# Tuning a nanobody against a rhodanese domain

The target is a rhodanese domain-containing protein from a Marinimicrobia bacterium, possibly one domain of a longer chain: MKSIDVLELKKIMDEKQKYTLLDVREQNEVNHASINPHTHIPLGDIVNRSVELTKKQPIIVMCHTGVRSAQACEVLTKLDFDVYNLDGGIDMWSKSVDPTVPIY

The starting binder is a nanobody (VHH): QVQLVESGGGLVQAGGSLRLSCAASGRTSSIVTSGWFRQAQGKEREFVATIFKLSGSTYYTNSVKGRFTISRDDATNTVYLQMNSLKPEDTAIYYCAAAPRSYGDRYYLPGVYDYWGQGTQVTVSS

Folding the sequences together gives this model.
């Protein structure tokens, strides 16, 4: 399974590279804190809603700390998506990149 | 599993140039970070250069900045180290390394790399 850290994500965002940031958390978590822009599909819906995702660019999969997103990466890899897990999730993003994003 | 094979080492006079190649085979699509390390006789293995696949960012140890350039060719799954203005203190075995992860500011640590080549000798004579 491929992964990147939050510093690599910030760099590709700052360089305006083409990617999809996929948030697999539950809606209430997204309402509390998010990394933008993002696509939101809760983990339980990934298989059924994978048709909403493009294969034309890498997908960075994110959750709170990286555990749920790693599960989504396994599923999406089997569906031939180019996926990377975000190590440390939004928690590490808040601590290392953007302190205005709430921790929880 | 990934195999890495270095080539391009040899004997060169101070001020000269060499280009090292690192050919990857196996599950090469899993590579996210590639780097070069070197080990001089009697010394610890030290960081030389790294390149991240997604961002394309490159990092160098201070002693080689401006002289060495790391690059990658995705079509051939090969990473290069162009070494210019070589000095006797650059004499070492050069190792290619790769990982399926980026490690932010820890890219200089050998322990974060999963795959290693066997090394290629570079000798710079005065």
């Amino acid at each position: 399974m491929k992964s990147i850290d939050v510093l690599e994500l910030k760099k590709i965002m700052d360089e305006k590279q083409k990617y999809t940031l996929l948030d697999v958390r539950e809606q209430n978590e997204v309402n509390h804190a998010s990394i933008n822009p993002h696509t939101h599909i809760p983990l339980g819906d990934i298989v059924n809603r994978s048709v909403e995702l493009t294969k034309k660019q890498p997908i960075i999969v994110m959750c709170h700390t990286g555990v749920r997103s790693a599960q989504a990466c396994e599923v999406l890899t089997k569906l031939d998506f180019d996926v990377y897990n975000l190590d440390g999730g939004i928690d590490m993003w808040s601590k290392s990149v953007d302190p205005t994003v709430p921790i929880y | 599993q990934v195999q890495l094979v270095e080539s391009g080492g040899g004997l060169v006079q101070a001020g000269g140039s060499l280009r090292l190649s690192c050919a990857a085979s196996g599950r090469t699509s899993s590579i996210v970070t590639s780097g070069w390390f070197r080990q001089a006789q009697g010394k610890e293995r030290e960081f030389v250069a790294t390149i991240f696949k997604l961002s394309g960012s490159t990092y160098y140890t201070n002693s080689v900045k401006g002289r060495f350039t790391i690059s990658r060719d995705d079509a051939t799954n090969t990473v290069y180290l162009q070494m210019n203005s070589l000095k006797p203190e650059d004499t070492a075995i050069y190792y290619c390394a790769a990982a399926p992860r980026s490690y932010g500011d820890r890219y200089y640590l050998p322990g974060v790399y999963d795959y290693w080549g066997q090394g290629t000798q570079v000798t710079v004579s005065s």

The site combines the target's N-terminal segment (Met1 to Asp5), the helix that follows (Leu7 to Glu15), and nearby Gln17, Pro58, Ile60 and Tyr84. The nanobody approaches with its three binding loops: CDR1 contributes Val32, CDR2 several residues from Phe52 to Tyr59, and CDR3 Pro100, Ser102 and Gly104. Numbering is sequential along each chain rather than following an antibody scheme.

All structures and effects on binding described here are computed, not measured. Each mutant is built from and compared with the parent sequence, meaning the best design up to that point. Mutations are always in the binder.

## 1. Positions 53 and 55

The mutations are lysine 53 to phenylalanine and serine 55 to asparagine, both in CDR2. Lys53 sits near the target's like-charged Lys2. Ser55 hydrogen-bonds to the target's Glu8 through both backbone and side chain, and rests against its Lys11.

This mutant comes out far behind in the prediction, and no reliable complex emerges. Disturbing the bonds to Glu8 may outweigh any relief of charge repulsion, but the two mutations cannot be judged separately.

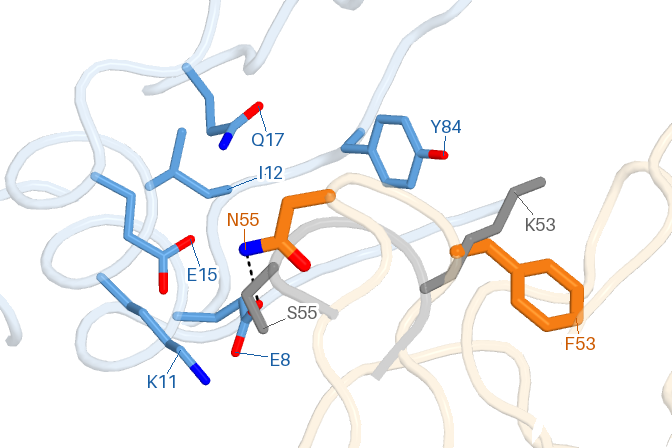
Serine 55 to asparagine and lysine 53 to phenylalanine near the target's Glu8, Lys11 and Tyr84, with old side chains gray, new ones orange and target residues blue. In every panel, a dashed line is a polar contact in that particular model; a bond that most other predictions lack is treated as absent in the text.

## 2. Positions 32, 54 and 104

Three loops change together: valine 32 to alanine, leucine 54 to proline and glycine 104 to leucine. On the target, Val32 touches Lys2 and Tyr84, Leu54 nestles among Ile4, Ile12, Pro58 and Tyr84, and the Gly104 backbone bonds to Asp5.

The mutant is expected to be a weaker binder. Ala32 keeps both contacts, and Leu104 adds packing against the target's Leu7, Glu8 and Lys11. However, Pro54 no longer reaches Ile12 or Pro58, and the binder's Ser55, Ser57 and Tyr59 all let go of Lys11. These CDR2 losses probably exceed the gains, which include new hydrogen bonds from the binder's Ser29 and Ser102.

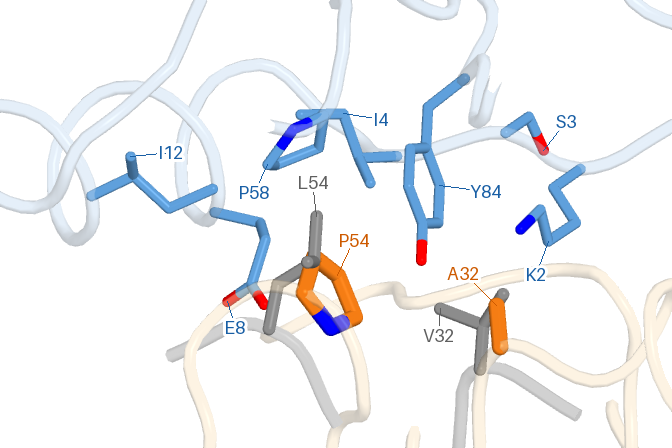
Leucine 54 to proline and valine 32 to alanine, with the target's Lys2, Ile4, Ile12, Pro58 and Tyr84.

## 3. Positions 59 and 100

This mutant combines tyrosine 59 to tryptophan with proline 100 to alanine. Tyr59 hydrogen-bonds to the target's Lys11, and Pro100 pairs backbone to backbone with its Ser3.

The pair falls behind in the prediction. Ala100 preserves the backbone bond, and the binder's Arg101 gains a salt bridge to the target's Asp87, but Trp59 only grazes Lys11. The cost may lie in the missing tyrosine hydroxyl, or in a looser CDR3 without proline's ring.

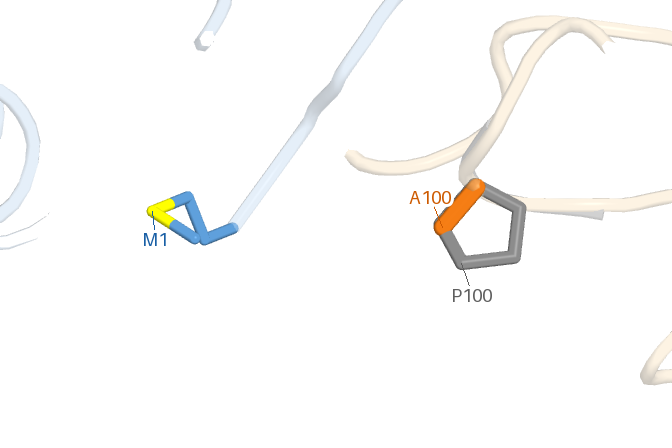
Proline 100 to alanine beside the target's Met1.

## 4. Position 54

Leucine 54 to proline is now tested alone. The leucine occupies the hydrophobic patch formed by the target's Ile4, Ile12, Pro58 and Tyr84.

The prediction is for a weaker binder. Pro54 loses Ile4, and neighboring Ser55 slips off the target's Lys11. New contacts elsewhere, including the binder's Lys53 against the target's Tyr84, do not compensate. Proline is short and restricts the backbone, so it probably fits this patch less well.

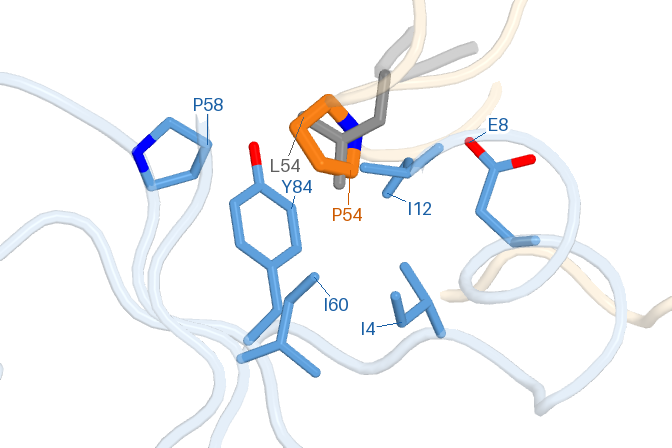
Leucine 54 to proline among the target's Ile4, Ile12, Pro58 and Tyr84.

## 5. Positions 54, 102 and 104

The mutations are leucine 54 to aspartate, serine 102 to leucine and glycine 104 to serine. Leu54 sits in the hydrophobic patch, Ser102 hydrogen-bonds to the backbone of the target's Ser3 and Asp5, and Gly104 also bonds to Asp5.

A much weaker binder is expected, with no dependable docking arrangement. Aspartate is the likeliest cause, since burying a charge among nonpolar side chains is costly, although the CDR3 mutations may contribute.

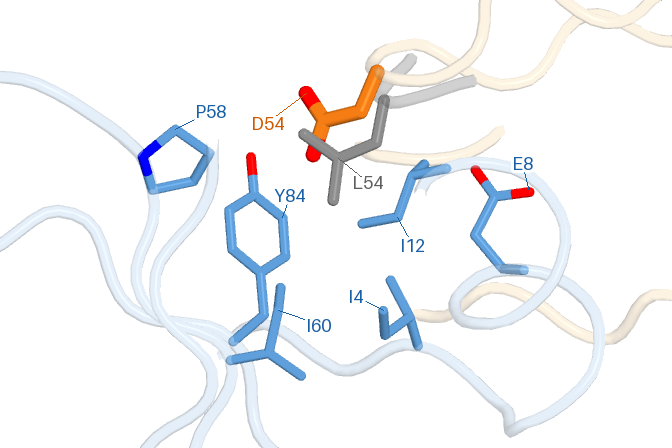
Leucine 54 to aspartate, overlaid on the parent's pose near the target's Ile4, Ile12, Pro58 and Tyr84.

## 6. Positions 102 and 103

Two CDR3 neighbors change: serine 102 to isoleucine and tyrosine 103 to serine. Ser102 bonds to the target's Ser3 and Asp5, while Tyr103 only brushes Asp5.

This mutant comes out ahead in the prediction and becomes the parent sequence. Ile102 pairs its backbone with both Ser3 and Asp5 and packs against the target's Ile4 and Glu8. Ser103 remains peripheral. The binder's Asp105 now touches the target's Leu7, though near the like-charged Asp5, and the repulsion between binder Lys53 and target Lys2 disappears.

Isoleucine branches at its first side-chain carbon and favors an extended backbone, which may support the strand-like pairing while adding nonpolar contact. A contribution from Ser103 cannot be excluded.

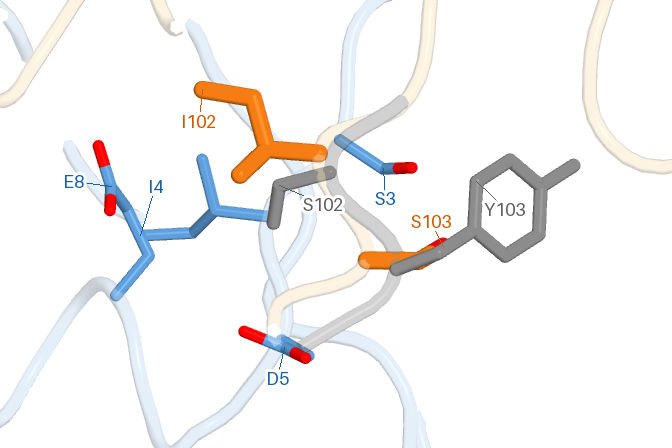
Serine 102 to isoleucine and tyrosine 103 to serine beside the target's Ser3, Ile4, Asp5 and Glu8.

## 7. Position 108

The single mutation is tyrosine 108 to glycine, at a CDR3 position with no consistent contact with the target.

The mutant is expected to be a stronger binder, so Gly108 is carried forward. It does not touch the target either, and the binder's Ser55 and Ser57 actually lose interactions with the target's Lys11. The contacts do not explain the gain, though glycine may let the loop settle more comfortably.

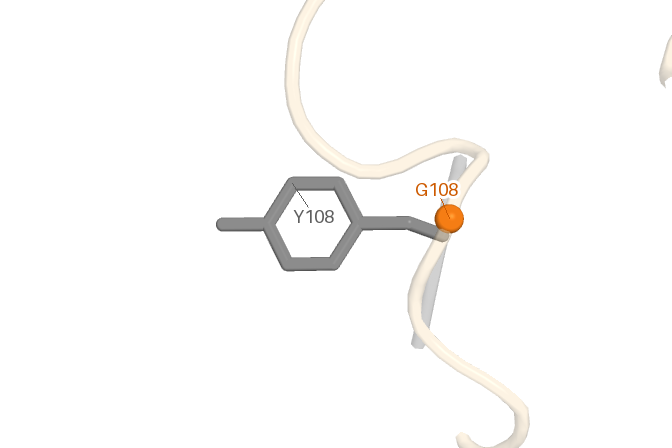
Tyrosine 108 to glycine, with no target residue close enough to be drawn.

## 8. Position 102

The next mutation is isoleucine 102 to histidine. Ile102 pairs with the backbone of the target's Ser3 and Asp5 and leans on its Ile4 and Glu8.

The prediction puts this mutant far behind, without a trustworthy bound structure. Because histidine is the only change, position 102 is evidently sensitive. A flat, polar ring probably cannot fit where isoleucine does while leaving the backbones paired.

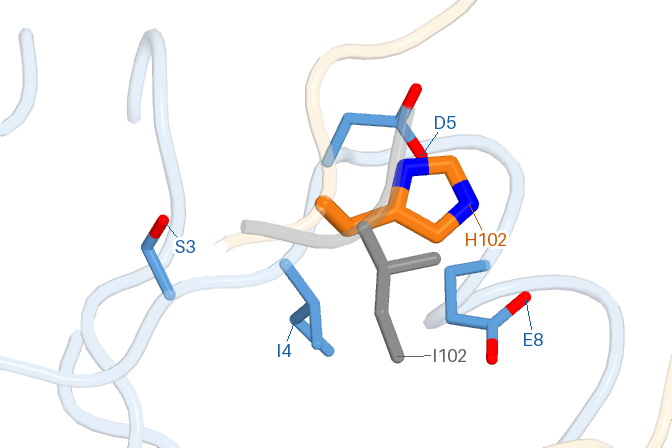
Isoleucine 102 to histidine near the target's Ser3, Ile4, Asp5 and Glu8.

## 9. Position 101

Here the mutation is arginine 101 to glutamine. Arg101 makes only glancing contact with the target's Ser3.

Binding is predicted to weaken. Gln101 is just as marginal, but the binder's Ile102 and Gly104 both lose their backbone bonds to the target's Asp5, and its Lys53 again approaches the target's Lys2. Arginine may therefore help to position the loop despite making little contact itself.

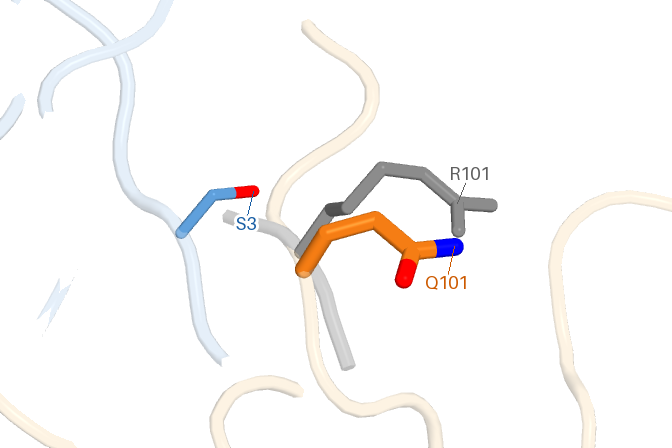
Arginine 101 to glutamine beside the target's Ser3.

## 10. Positions 30, 53 and 103

This mutant carries serine 30 to leucine, lysine 53 to glutamine and serine 103 to asparagine. The original residues lightly touch the target's Lys2, Tyr84 and Asp5, respectively.

It comes out well behind in the prediction. Leu30 still skims Lys2, while Gln53 and Asn103 make no lasting contact. Elsewhere, Leu54 loses the target's Ile12, Ile102 loses its backbone bond to Asp5, and Ser55 loses a backbone bond it makes to the target's Gln17 in the parent. Peripheral mutations seem able to shift the central contacts, though which one does so is unclear.

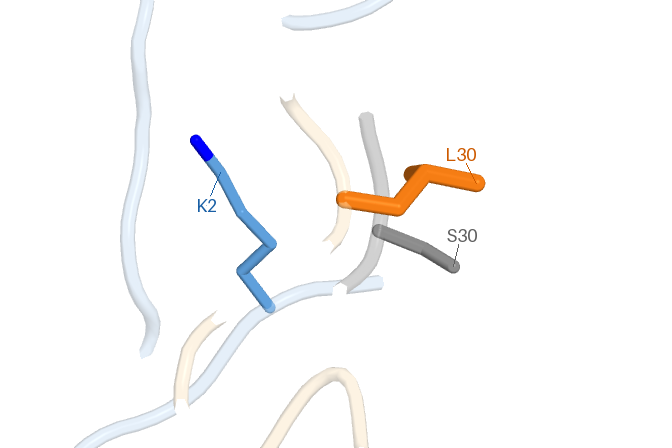
Serine 30 to leucine beside the target's Lys2.

## 11. Positions 52 and 100

The mutations are phenylalanine 52 to histidine and proline 100 to leucine. Phe52 lies against the target's Glu8, and Pro100 pairs with the backbone of its Ser3.

The result is expected to be a far weaker binder. Leu100 keeps the backbone bond. His52 trades packing for a hydrogen bond to Glu8, while the binder's Ser55 loses its backbone bond to that residue. The new polar contact may disrupt a better arrangement, or the loss of proline may loosen CDR3.

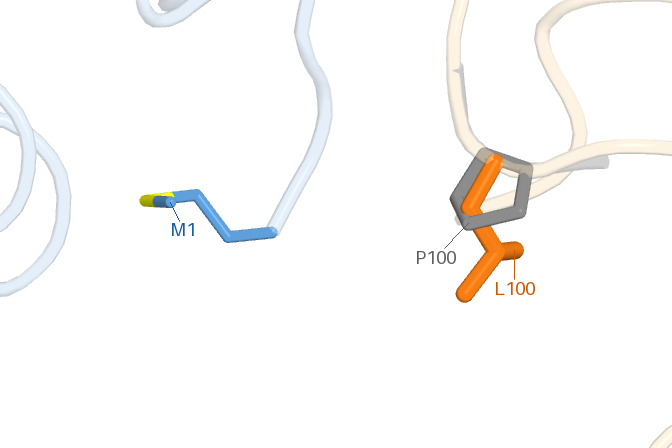
Proline 100 to leucine beside the target's Met1.

## 12. Position 30

This mutation is serine 30 to lysine, in CDR1, where the serine just reaches the target's Lys2.

The mutant finishes about level in the prediction, and the parent sequence is retained. Lys30 has the same faint contact. At this edge of the site, two flexible lysines can probably keep their charges apart in solvent.

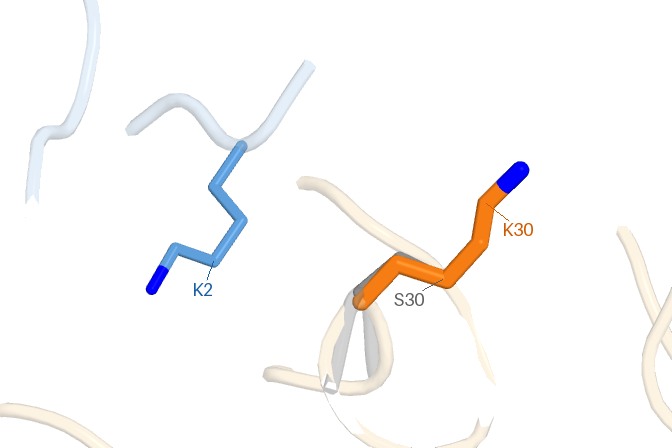
Serine 30 to lysine beside the target's Lys2.

## 13. Positions 54 and 57

The CDR2 mutations are leucine 54 to valine and serine 57 to proline. Leu54 fills the hydrophobic patch, whereas Ser57 now hardly meets the target's Lys11.

This combination drops far behind in the prediction and yields no convincing complex. Valine may be too short for the patch, and proline may distort the loop. Either could be responsible.

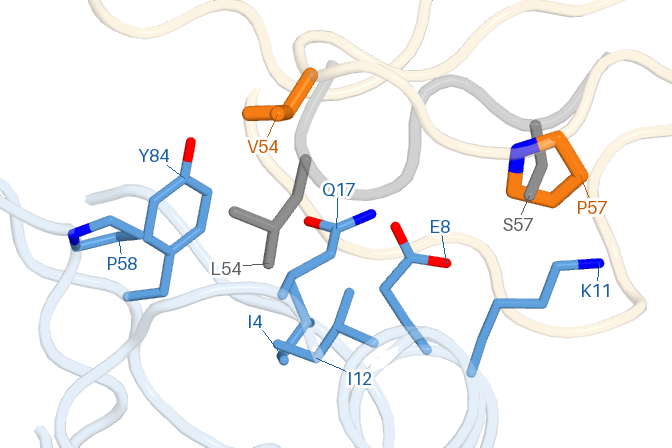
Leucine 54 to valine and serine 57 to proline, overlaid on the parent's pose near the target's Ile4, Lys11, Ile12 and Tyr84.

## 14. Position 54

The mutation is leucine 54 to methionine. Leucine contacts the target's Ile4, Ile12, Pro58 and Tyr84.

The mutant is expected to bind more weakly. Met54 reaches the target's Ile60 but gives up Ile12. Both side chains are hydrophobic and similar in volume, so the patch seems to prefer leucine's branched shape to a longer, more flexible chain.

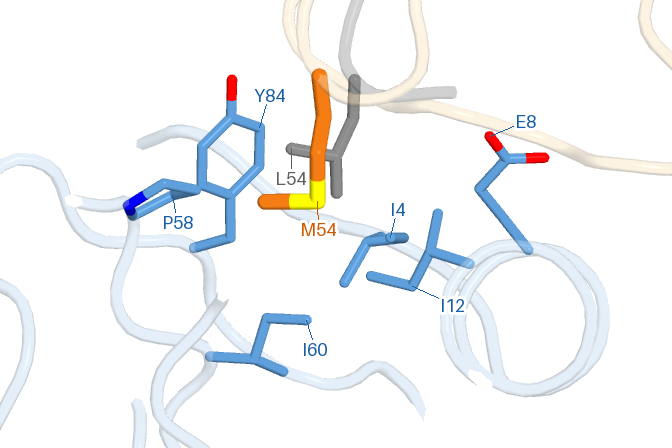
Leucine 54 to methionine among the target's Ile4, Ile12, Pro58, Ile60 and Tyr84.

## 15. Positions 54, 57 and 102

This mutant has leucine 54 to phenylalanine, serine 57 to tryptophan and isoleucine 102 to valine. On the target, Leu54 occupies the patch, Ser57 grazes Lys11, and Ile102 pairs with Ser3 and Asp5 while packing on Ile4 and Glu8.

It lands far behind in the prediction, and its placement on the target is uncertain. Two added aromatic groups may crowd CDR2, while valine offers less packing surface in CDR3. Their separate effects are unknown.

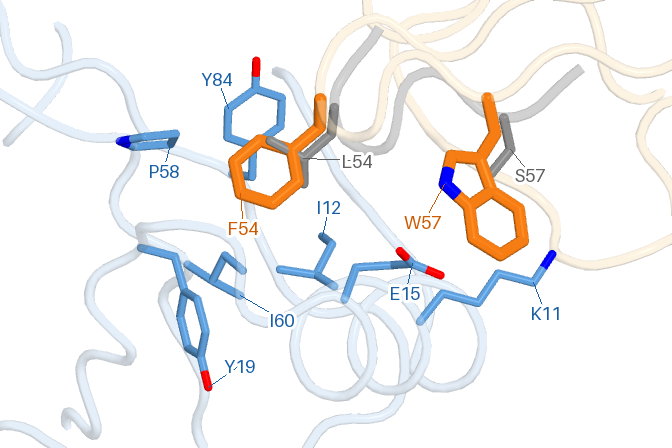
Leucine 54 to phenylalanine and serine 57 to tryptophan near the target's Lys11, Ile12, Pro58 and Tyr84.

## 16. Positions 104 and 105

The mutations are glycine 104 to tyrosine and aspartate 105 to tyrosine. The Gly104 backbone bonds to the target's Asp5, and Asp105 touches the target's Leu7 while lying near Asp5's negative charge.

A weaker binder is predicted. Both tyrosines pack on Leu7, the backbone bond survives and the repulsion is gone. Yet the binder's Leu54 loses the target's Ile12, even as its backbone gains a bond to Gln17. The bulky rings may nudge the nanobody away from its best fit in the patch.

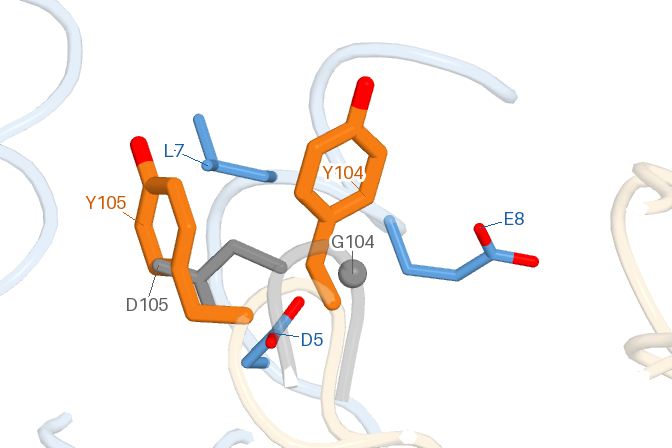
Glycine 104 and aspartate 105, each changed to tyrosine, near the target's Asp5, Leu7 and Glu8.

## 17. Positions 104, 105 and 109

This mutant combines glycine 104 to threonine, aspartate 105 to glutamate and leucine 109 to glutamine. Gly104 bonds to the target's Asp5, Asp105 lies by Asp5 and Leu7, and Leu109 has no regular contact.

The prediction places it ahead, and it becomes the parent sequence. Thr104 keeps the backbone bond, adds a side-chain hydrogen bond to Asp5 and packs on Leu7. Glu105 retains Leu7 without the close repulsion, and Gln109 stays clear of the target. In CDR2, Ser55 regains the target's Lys11, and the backbone bond to the target's Gln17 passes from Ser55 to Leu54.

Threonine's hydroxyl and methyl plausibly suit the adjacent acidic and nonpolar residues, while glutamate's extra length may move its charge away. No mutation can be credited alone.

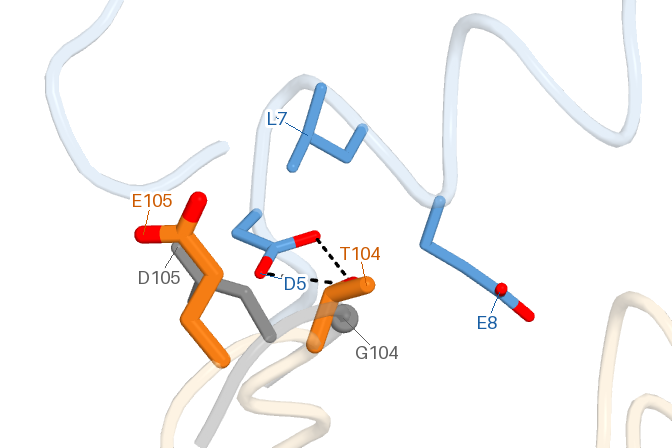
Glycine 104 to threonine and aspartate 105 to glutamate near the target's Asp5, Leu7 and Glu8.

## 18. Positions 52, 101 and 104

The mutations are phenylalanine 52 to tryptophan, arginine 101 to serine and threonine 104 to isoleucine. On the target, Phe52 rests on Glu8, Arg101 skims Ser3, and Thr104 bonds to Asp5 and touches Leu7.

This mutant is expected to be a much weaker binder. Trp52 and Ser101 keep similar contacts, but Ile104 has no hydroxyl to offer Asp5. Ile102 loses its backbone bond to Asp5, Glu105 leaves Leu7, and the binder's Lys53 returns toward the target's Lys2. The Ile102 and Lys53 changes echo mutant 9, suggesting that removing Arg101 contributes.

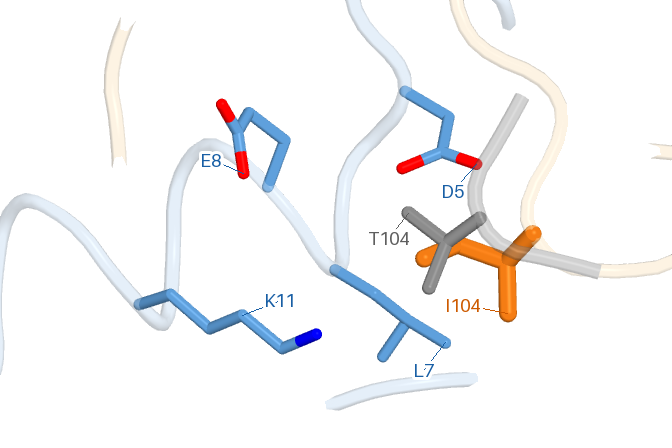
Threonine 104 to isoleucine near the target's Asp5, Leu7, Glu8 and Lys11.

## The final design

The best design overall is mutant 17: QVQLVESGGGLVQAGGSLRLSCAASGRTSSIVTSGWFRQAQGKEREFVATIFKLSGSTYYTNSVKGRFTISRDDATNTVYLQMNSLKPEDTAIYYCAAAPRISTERYGQPGVYDYWGQGTQVTVSS

It differs from the start only in CDR3, with Ile102, Ser103, Thr104, Glu105, Gly108 and Gln109. It comes out far ahead of the starting nanobody in the prediction, and its interface is modelled with confidence.

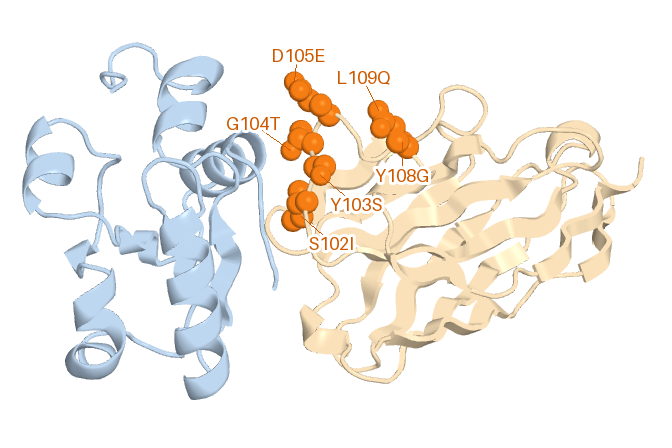
The whole final complex, with the target pale blue, the binder pale orange and the side chains that differ from the start as orange spheres.

## What this target wants from a binder

The predictions favor two main anchors. In CDR2, a branched hydrophobic leucine at 54 fills the target's patch of Ile4, Ile12, Pro58 and Tyr84. Beside it, aromatic Phe52 packs on the target's Glu8 and small, polar Ser55 hydrogen-bonds to it. Val32 of CDR1 adds packing against the target's Lys2 and Tyr84.

In CDR3, the favored arrangement pairs the backbone of Pro100 and Ile102 with the target's N-terminal segment. The best design has a branched nonpolar side chain at 102, a small hydroxyl-bearing one at 104 for the target's Asp5, and glutamate at 105 against its Leu7. Arg101 and Gly108 are also favored, apparently for indirect reasons, while position 30 tolerates lysine.

The predictions argue against replacing Leu54, even with methionine, against histidine at 102, and against giving up Arg101. Large hydrophobic residues at 104 also fare poorly, though only in combination with other mutations. Added contacts tend not to pay when they loosen the hydrophobic patch or the bonds to the target's Asp5 and Glu8.